# Fitting a nanobody to a charged helical surface

A protein surface that mixes charged and greasy side chains sets a binder two tasks at once. It has to cover the hydrophobic patches, and it has to offer partners to the charged groups it pulls away from water. The site here, on a histidine kinase/HSP90-like ATPase domain-containing protein from Actinoallomurus, is such a surface: mostly helical, with aspartates, glutamates and arginines alongside leucine, isoleucine and proline.

Target sequence: MPAAPESVTQARRFAEGVLAEVAELDADHVDDVVLVVSELITNAVREVARLNRAQDDGRPVHLGLAVRPRWTHISAVDTAPDLPRETGHGPLPTSGRGIPIIRHLAAMTWVERADEHKTVHVVVTRTGVELTPEERESLKP

Starting nanobody (VHH): EVQLVESGGGLVQTGDSLRLSCAASGSTSGIYSMAWFRQAPGKQRELVARVYRSGSTYYADFAKVRFTISRDTAKQTVYLQMSSLRPEDTAVYYCAVFKGGDAYWGQGTQVTVSS

Structure prediction before any mutation:
Amino acid sequence: MPAAPESVTQARRFAEGVLAEVAELDADHVDDVVLVVSELITNAVREVARLNRAQDDGRPVHLGLAVRPRWTHISAVDTAPDLPRETGHGPLPTSGRGIPIIRHLAAMTWVERADEHKTVHVVVTRTGVELTPEERESLKP
Amino acid sequence: EVQLVESGGGLVQTGDSLRLSCAASGSTSGIYSMAWFRQAPGKQRELVARVYRSGSTYYADFAKVRFTISRDTAKQTVYLQMSSLRPEDTAVYYCAVFKGGDAYWGQGTQVTVSS
Repeated sequence: MPAAPESVTQARRFAEGVLAEVAELDADHVDDVVLVVSELITNAVREVARLNRAQDDGRPVHLGLAVRPRWTHISAVDTAPDLPRETGHGPLPTSGRGIPIIRHLAAMTWVERADEHKTVHVVVTRTGVELTPEERESLKP
Repeated sequence: EVQLVESGGGLVQTGDSLRLSCAASGSTSGIYSMAWFRQAPGKQRELVARVYRSGSTYYADFAKVRFTISRDTAKQTVYLQMSSLRPEDTAVYYCAVFKGGDAYWGQGTQVTVSS
């Protein structure tokens, strides 16, 4: 989807559609995943707009959802080739009003940086679920 | 658009109780959860407690015994009852409301606990 304000609404509807296909998913989990999606895409849209003001702001932002029995894995990818070159994995930034919400809701978060891509990952567990040490290890980048 | 008005903060002594209130107004249909966060000087804003429309609650470890969150759905108001207050509870307390993937924040109310 393009990096534009209306993409937040599209991302919410996409997430709702994917989650609606999953039987027995509780409403609180759905609402939490949608909130995380909204915050992630809003941040990505703002970052792309800030960096690419002088160029076409149609650069895509990609959203991925992997729904599992005990958690949902959310990823937001933007493609911004003019970003500073950093590679590897790191923590979520500590600033911004949406970050406390994501930190509270997420069982795990990480940021993956590659040449022209930045991917933010968030794992949200089902209501009442804590990840086992084995599950956490399997999700580590 | 949702507007939030916090009240109930102030200066109290160790061991006192205090009740925070946050009233939501405006476009309040579809609010699925309400929460209290706090931010002490030099620290990151952190969750205190959250209550869902379903009645389910979540508390941070430091709050589980001493604090109670509750919600009056008819008034669209969330409360935080704080008991046995300690100096480390000194912070600005922020109300948050979550609706349709959006988060709305109050301006905060100061709670200061003197020894």

All structures and binding effects described here are computed rather than measured. Residues are numbered sequentially along each chain, not by an antibody scheme.

In the starting model, the binder's CDR1 and CDR2 loops face the target's acidic Asp28, Asp31 and Asp32. CDR3 reaches the target's Arg12, Leu35, Ser38 and Ile101, while framework residues cover its Pro100, Ile101 and His104. This design begins as the current lead, and each step is compared with the lead of the moment.

## Step 1: Y32K and G101L

With Y32K and G101L present, the binder's predicted hold on the target loosens sharply. In the lead, the binder's Tyr32 rests against the target's Asp31 and Leu35 and hydrogen-bonds to the Asp31 backbone, while the backbone of binder Gly101 bonds to target Ser38. The variant cannot be placed reliably, so there are no new contacts to read, and neither mutation can be singled out.

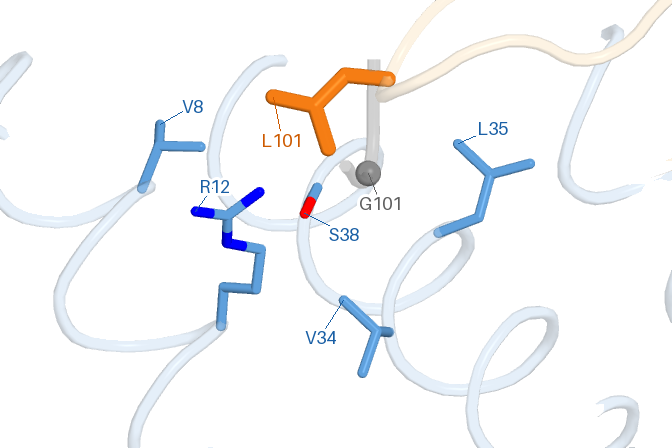
G101L near the target's Arg12, Val34, Leu35 and Ser38, with the old residue in gray, the new one in orange and the target in blue. In every panel, a dashed line is a polar contact in that particular model; the discussion ignores those that don't recur across predictions.

## Step 2: Y52R

Introducing Y52R is predicted to lower binding. Tyr52, in CDR2, lies against the target's Asp28 and Asp32 and hydrogen-bonds to Asp32. Arginine forms salt bridges with both, but gives up the packing against Asp32, and the binder's Arg50 loses its hydrogen bond to target His104. The ring's fit may matter more here than an opposite charge.

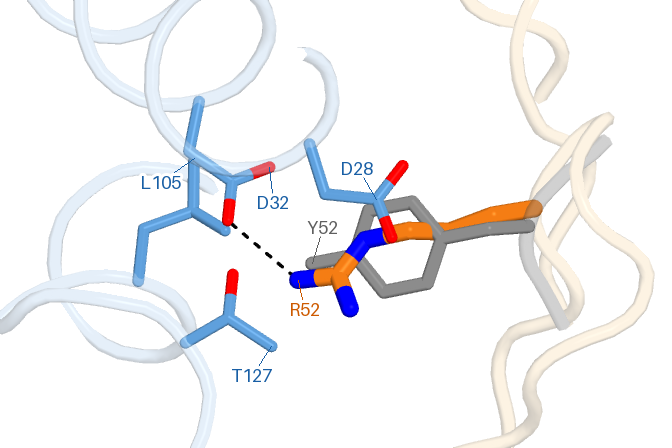
Y52R beside the target's Asp28, Asp32 and Leu105.

## Step 3: F98G

If you make F98G, predicted binding goes down. The binder's Phe98 covers the target's Leu35 and Ile101, whereas glycine makes no lasting contact. Binder Tyr32 gains a hydrogen bond to target Asp32, but that apparently cannot repay the lost hydrophobic packing.

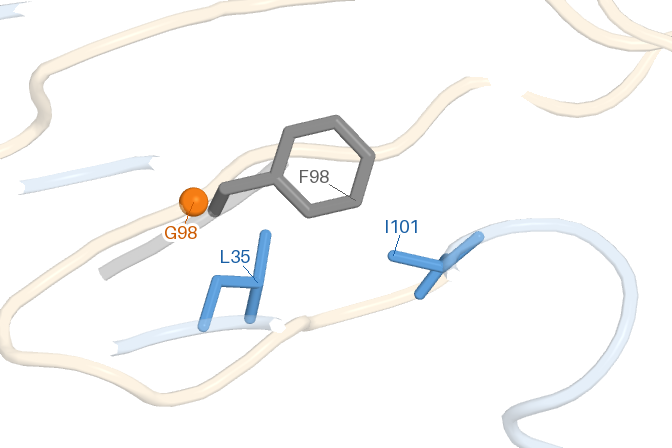
F98G with the target's Leu35 and Ile101.

## Step 4: G100R and A103S

Provided G100R and A103S are present, the binder's hold is expected to tighten. Both sit in CDR3, where Gly100 only grazes the target's Arg12 and Ala103 only brushes its Glu39 and Ile101. The new Arg100 forms salt bridges with target Glu16 and Asp31 and lies along Glu16 and Val34. Ser103 hydrogen-bonds to Glu39, and binder Tyr32 gains a bond to target Asp32.

Nearly idle positions now offer partners to the target's acids, which plausibly explains the gain, though the share of each mutation is unknown. The pair is carried forward in the new lead.

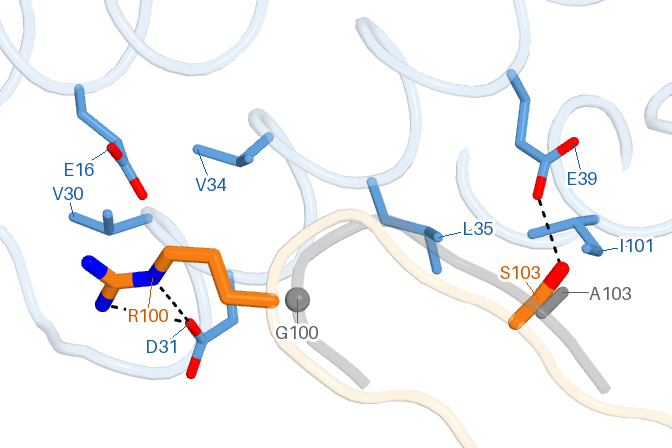
G100R and A103S among the target's Glu16, Asp31, Val34 and Glu39.

## Step 5: R50Y and R100Q

Introducing R50Y and R100Q lowers computed binding by a wide margin. In the lead, binder Arg50 pairs with target Asp32, and binder Arg100 with target Glu16 and Asp31. Neutral tyrosine and glutamine cannot form those salt bridges, and no dependable bound arrangement emerges. Lost charge pairing is a likely cause, but this step cannot separate the two positions.

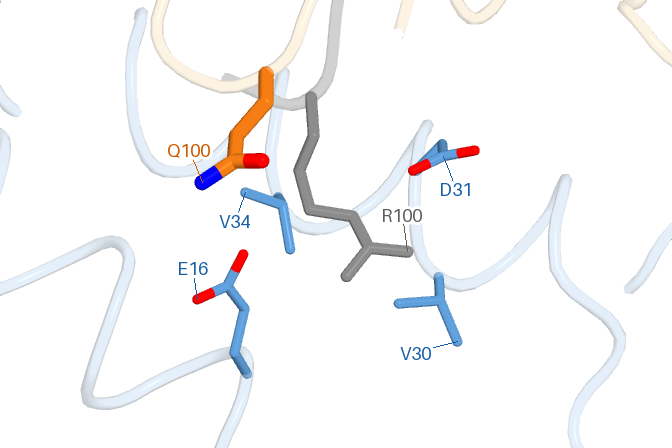
R100Q near the target's Glu16, Asp31 and Val34, with the variant laid onto the earlier design's pose.

## Step 6: Y52R

If you make Y52R in the lead that now carries Arg100 and Ser103, predicted binding falls again. Arginine keeps tyrosine's contact with target Asp28 but trades the packing and hydrogen bond at Asp32 for a salt bridge. The binder's Tyr32 loses its hydrogen bonds to the target, and its Arg100 leaves target Val34. New contacts from binder Tyr32 to target Leu35 and binder Ser56 to target Asp28 do not appear to compensate.

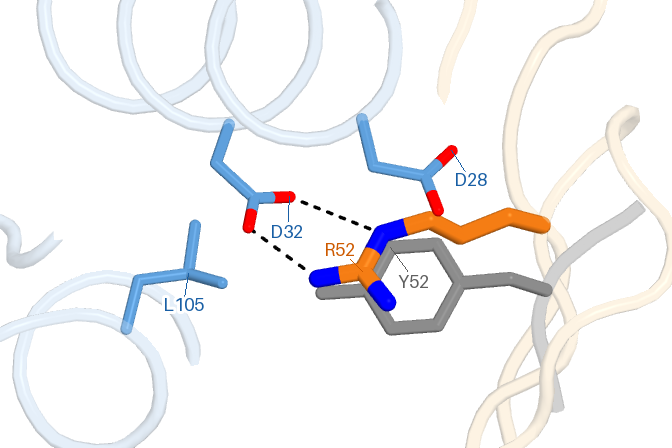
Y52R with the target's Asp28, Asp32 and Leu105.

## Step 7: R100T

With R100T in place, the modelled hold loosens. Threonine touches the target's Arg12 instead of pairing with Glu16 and Asp31 or lying on Val34. Hydrogen bonds shift too: the binder gains them at target Asp28 and Arg97 and loses them at Asp32 and Ser38. Since Ser103 is still present, the drop suggests that arginine's reach and charge contribute in their own right.

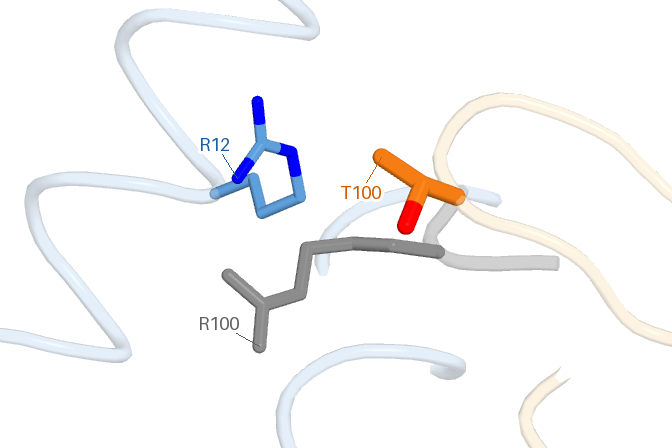
R100T beside the target's Arg12, with the old binder laid onto the new pose.

## Step 8: D102G

Introducing D102G is predicted to raise binding greatly. The binder's Asp102 forms a salt bridge with target Arg12, while glycine merely skims Leu35, Ser38 and Glu39, so the explanation probably lies with its neighbours. The backbones of binder Arg100 and Ser103 now hydrogen-bond to target Ser38 and Glu39 respectively, and binder Tyr32 settles against Leu35. In exchange, binder Gly101 loses its bond to Ser38, and Arg100 stops packing against Glu16 while keeping the salt bridge.

Glycine's small size and flexible backbone may let CDR3 seat better along the helix once it is released from Arg12. D102G joins the current lead.

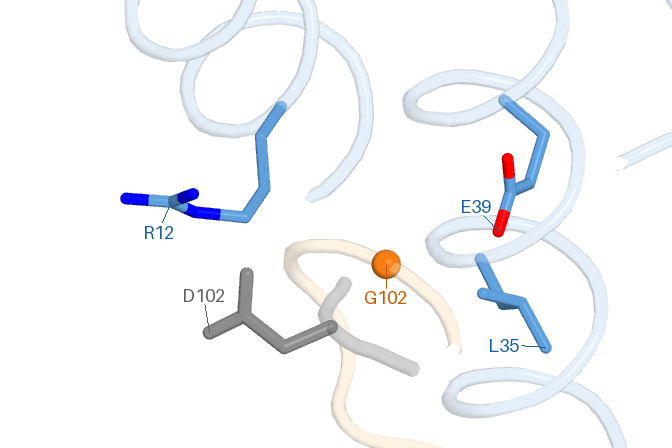
D102G with the target's Arg12, Leu35 and Glu39.

## Step 9: G102Y

If you make G102Y, computed binding goes down. Where glycine hardly meets the target, tyrosine leans on Arg12 and hydrogen-bonds to it. The surrounding contacts revert: the backbone bonds from binder Arg100 and Ser103 vanish, Tyr32 leaves target Leu35, and Gly101 bonds to target Ser38 again. Aspartate and tyrosine both engage Arg12 and both trail glycine, which supports the idea that the loop's seating matters more.

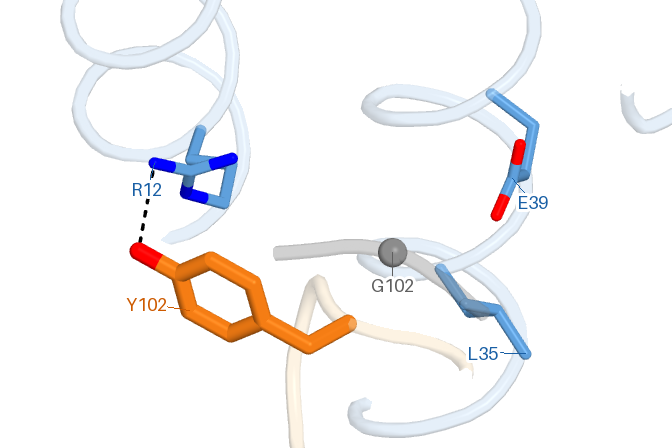
G102Y with the target's Arg12, Leu35 and Glu39.

## Step 10: R50S

Once R50S is present, the predicted hold loosens drastically. The binder's Arg50, in CDR2, forms a salt bridge with target Asp32, and serine is neither long nor charged enough to replace it. The variant has no trustworthy placement on the target, suggesting that this pairing helps anchor the complex.

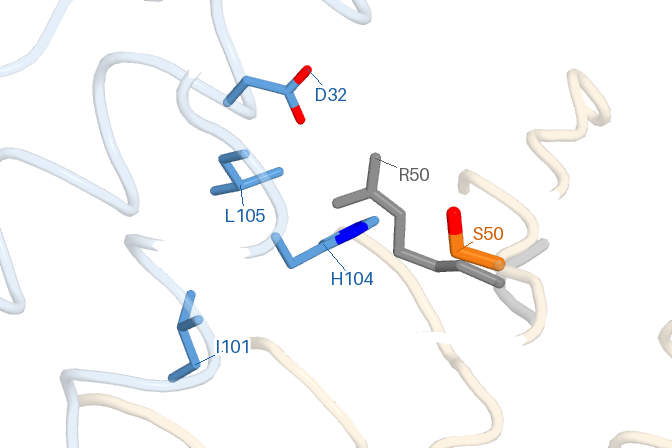
R50S near the target's Asp32, Ile101, His104 and Leu105.

## Step 11: R50Y

Introducing R50Y alone lowers predicted binding steeply. Tyrosine finds the target's Ile101, but the salt bridge to Asp32 is gone. Binder Tyr32 loses its hydrogen bonds and its packing against Asp32, and binder Arg100 ends up against the like-charged target Arg12. A new bond from binder Ser56 to target Asp28 does not rescue it. With both a small and a bulky neutral residue faring badly, charge looks like the requirement at position 50.

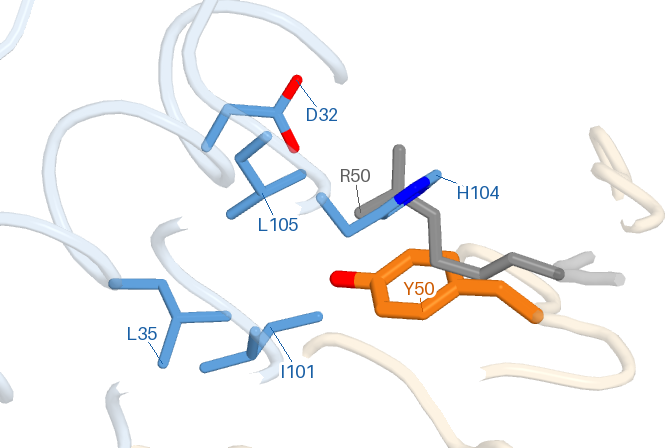
R50Y among the target's Asp32, Leu35, Ile101 and His104.

## Step 12: Y58T and S103Y

If you make Y58T and S103Y together, modelled binding goes far down. Tyr58, in CDR2, rests on target His104, whereas threonine finds no stable partner. In CDR3, Tyr103 presses against the target's Gly98 and Ile101 in place of serine's hydrogen bonds to Glu39. The binder's framework Phe37 also comes off target Pro100 and Ile101, and its Tyr32 stops packing against Asp32. A missing ring, a crowding ring or both could be responsible.

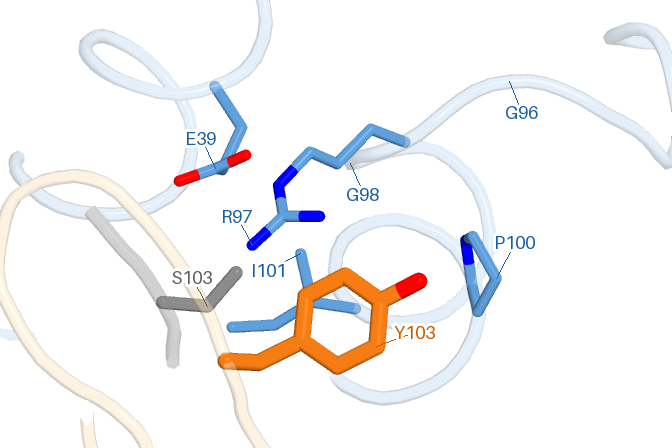
S103Y beside the target's Glu39, Gly98, Pro100 and Ile101.

## Step 13: R100M

With R100M present, the binder's hold is expected to loosen. Methionine has much of arginine's length but no charge, and it lies against target Arg12 rather than Glu16, Asp31 and Val34. The backbone bond to Ser38 goes too, and binder Tyr32 picks up target Val34 while losing its hydrogen bonds. Length alone seems insufficient.

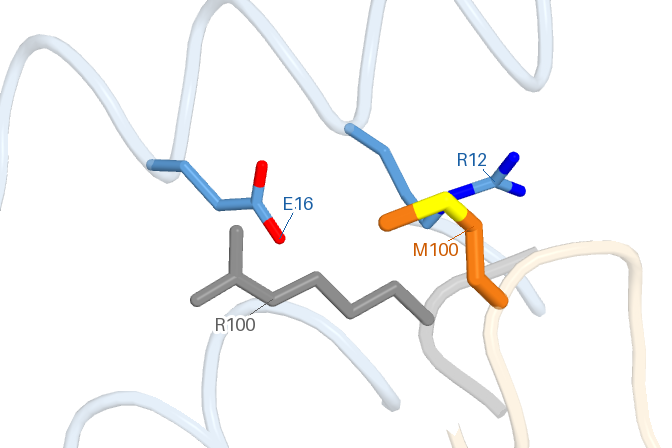
R100M near the target's Arg12 and Glu16, with the old binder laid onto the new pose.

## Step 14: Y52M and Y58R

Introducing Y52M and Y58R is predicted to lower binding. The binder's Met52 still touches target Asp28 but lacks tyrosine's packing and hydrogen bond at Asp32. Its Arg58 makes no consistent contact where tyrosine covers target His104. Both CDR2 positions give something up, so the decline cannot be assigned to either.

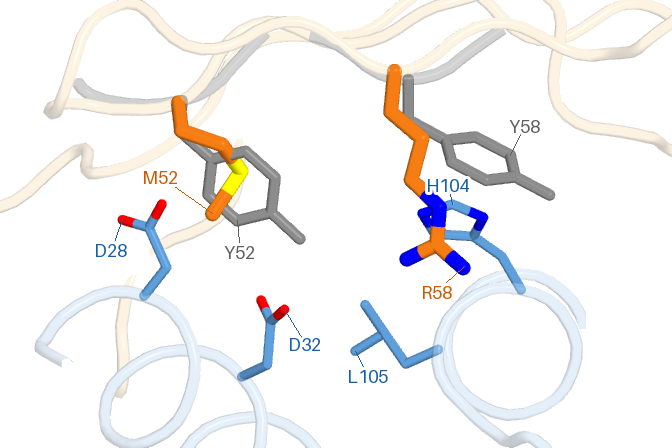
Y52M and Y58R with the target's Asp28, Asp32 and His104.

## Step 15: R100L

If you make R100L, predicted binding drops. Like threonine and methionine, leucine sits against target Arg12, abandoning arginine's contacts with Glu16, Asp31, Val34 and Ser38. The binder also adopts a different pose. Hydrophobic bulk appears to be a poor substitute for charge pairing here.

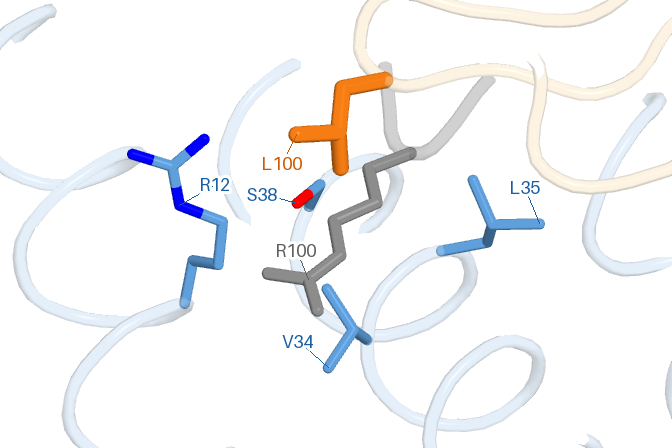
R100L near the target's Arg12, Val34, Leu35 and Ser38, with the old binder laid onto the new pose.

## The final design: G100R, D102G and A103S

The best design is the lead from step 8, which is predicted to bind far better than the start and has a confidently modelled interface. All three of its mutations lie in CDR3.

Final sequence: EVQLVESGGGLVQTGDSLRLSCAASGSTSGIYSMAWFRQAPGKQRELVARVYRSGSTYYADFAKVRFTISRDTAKQTVYLQMSSLRPEDTAVYYCAVFKRGGSYWGQGTQVTVSS

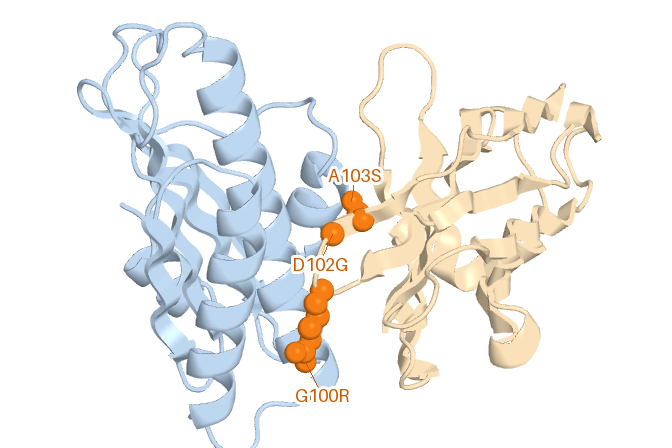
The final complex, with the target in pale blue, the binder in pale orange and the side chains that differ from the start as orange spheres.

## What this target wants from a binder

The predictions favor arginine at binder position 50, facing target Asp32, and at position 100, reaching target Glu16 and Asp31. They also favor aromatic rings: Phe98 over the target's Leu35 and Ile101, and Tyr52 against its Asp28 and Asp32. The binder's Tyr32, on Asp31, Asp32 and Leu35, and Tyr58, on His104, look worth keeping, though each is changed only in a pair. Framework contacts around target Pro100 and His104 complete the modelled interface but are not tested by mutation.

In CDR3, the models prefer glycine at 102, which seems to let the nearby backbone bond to target Ser38 and Glu39. A small hydrogen-bonding residue at 103 also appears to suit Glu39, again on paired evidence only.

The predictions argue against neutralizing either arginine, removing the Phe98 ring or using position 102 to reach target Arg12. They also warn against adding charge just because an acid is near: at position 52, tyrosine is favored even though arginine makes the expected salt bridge.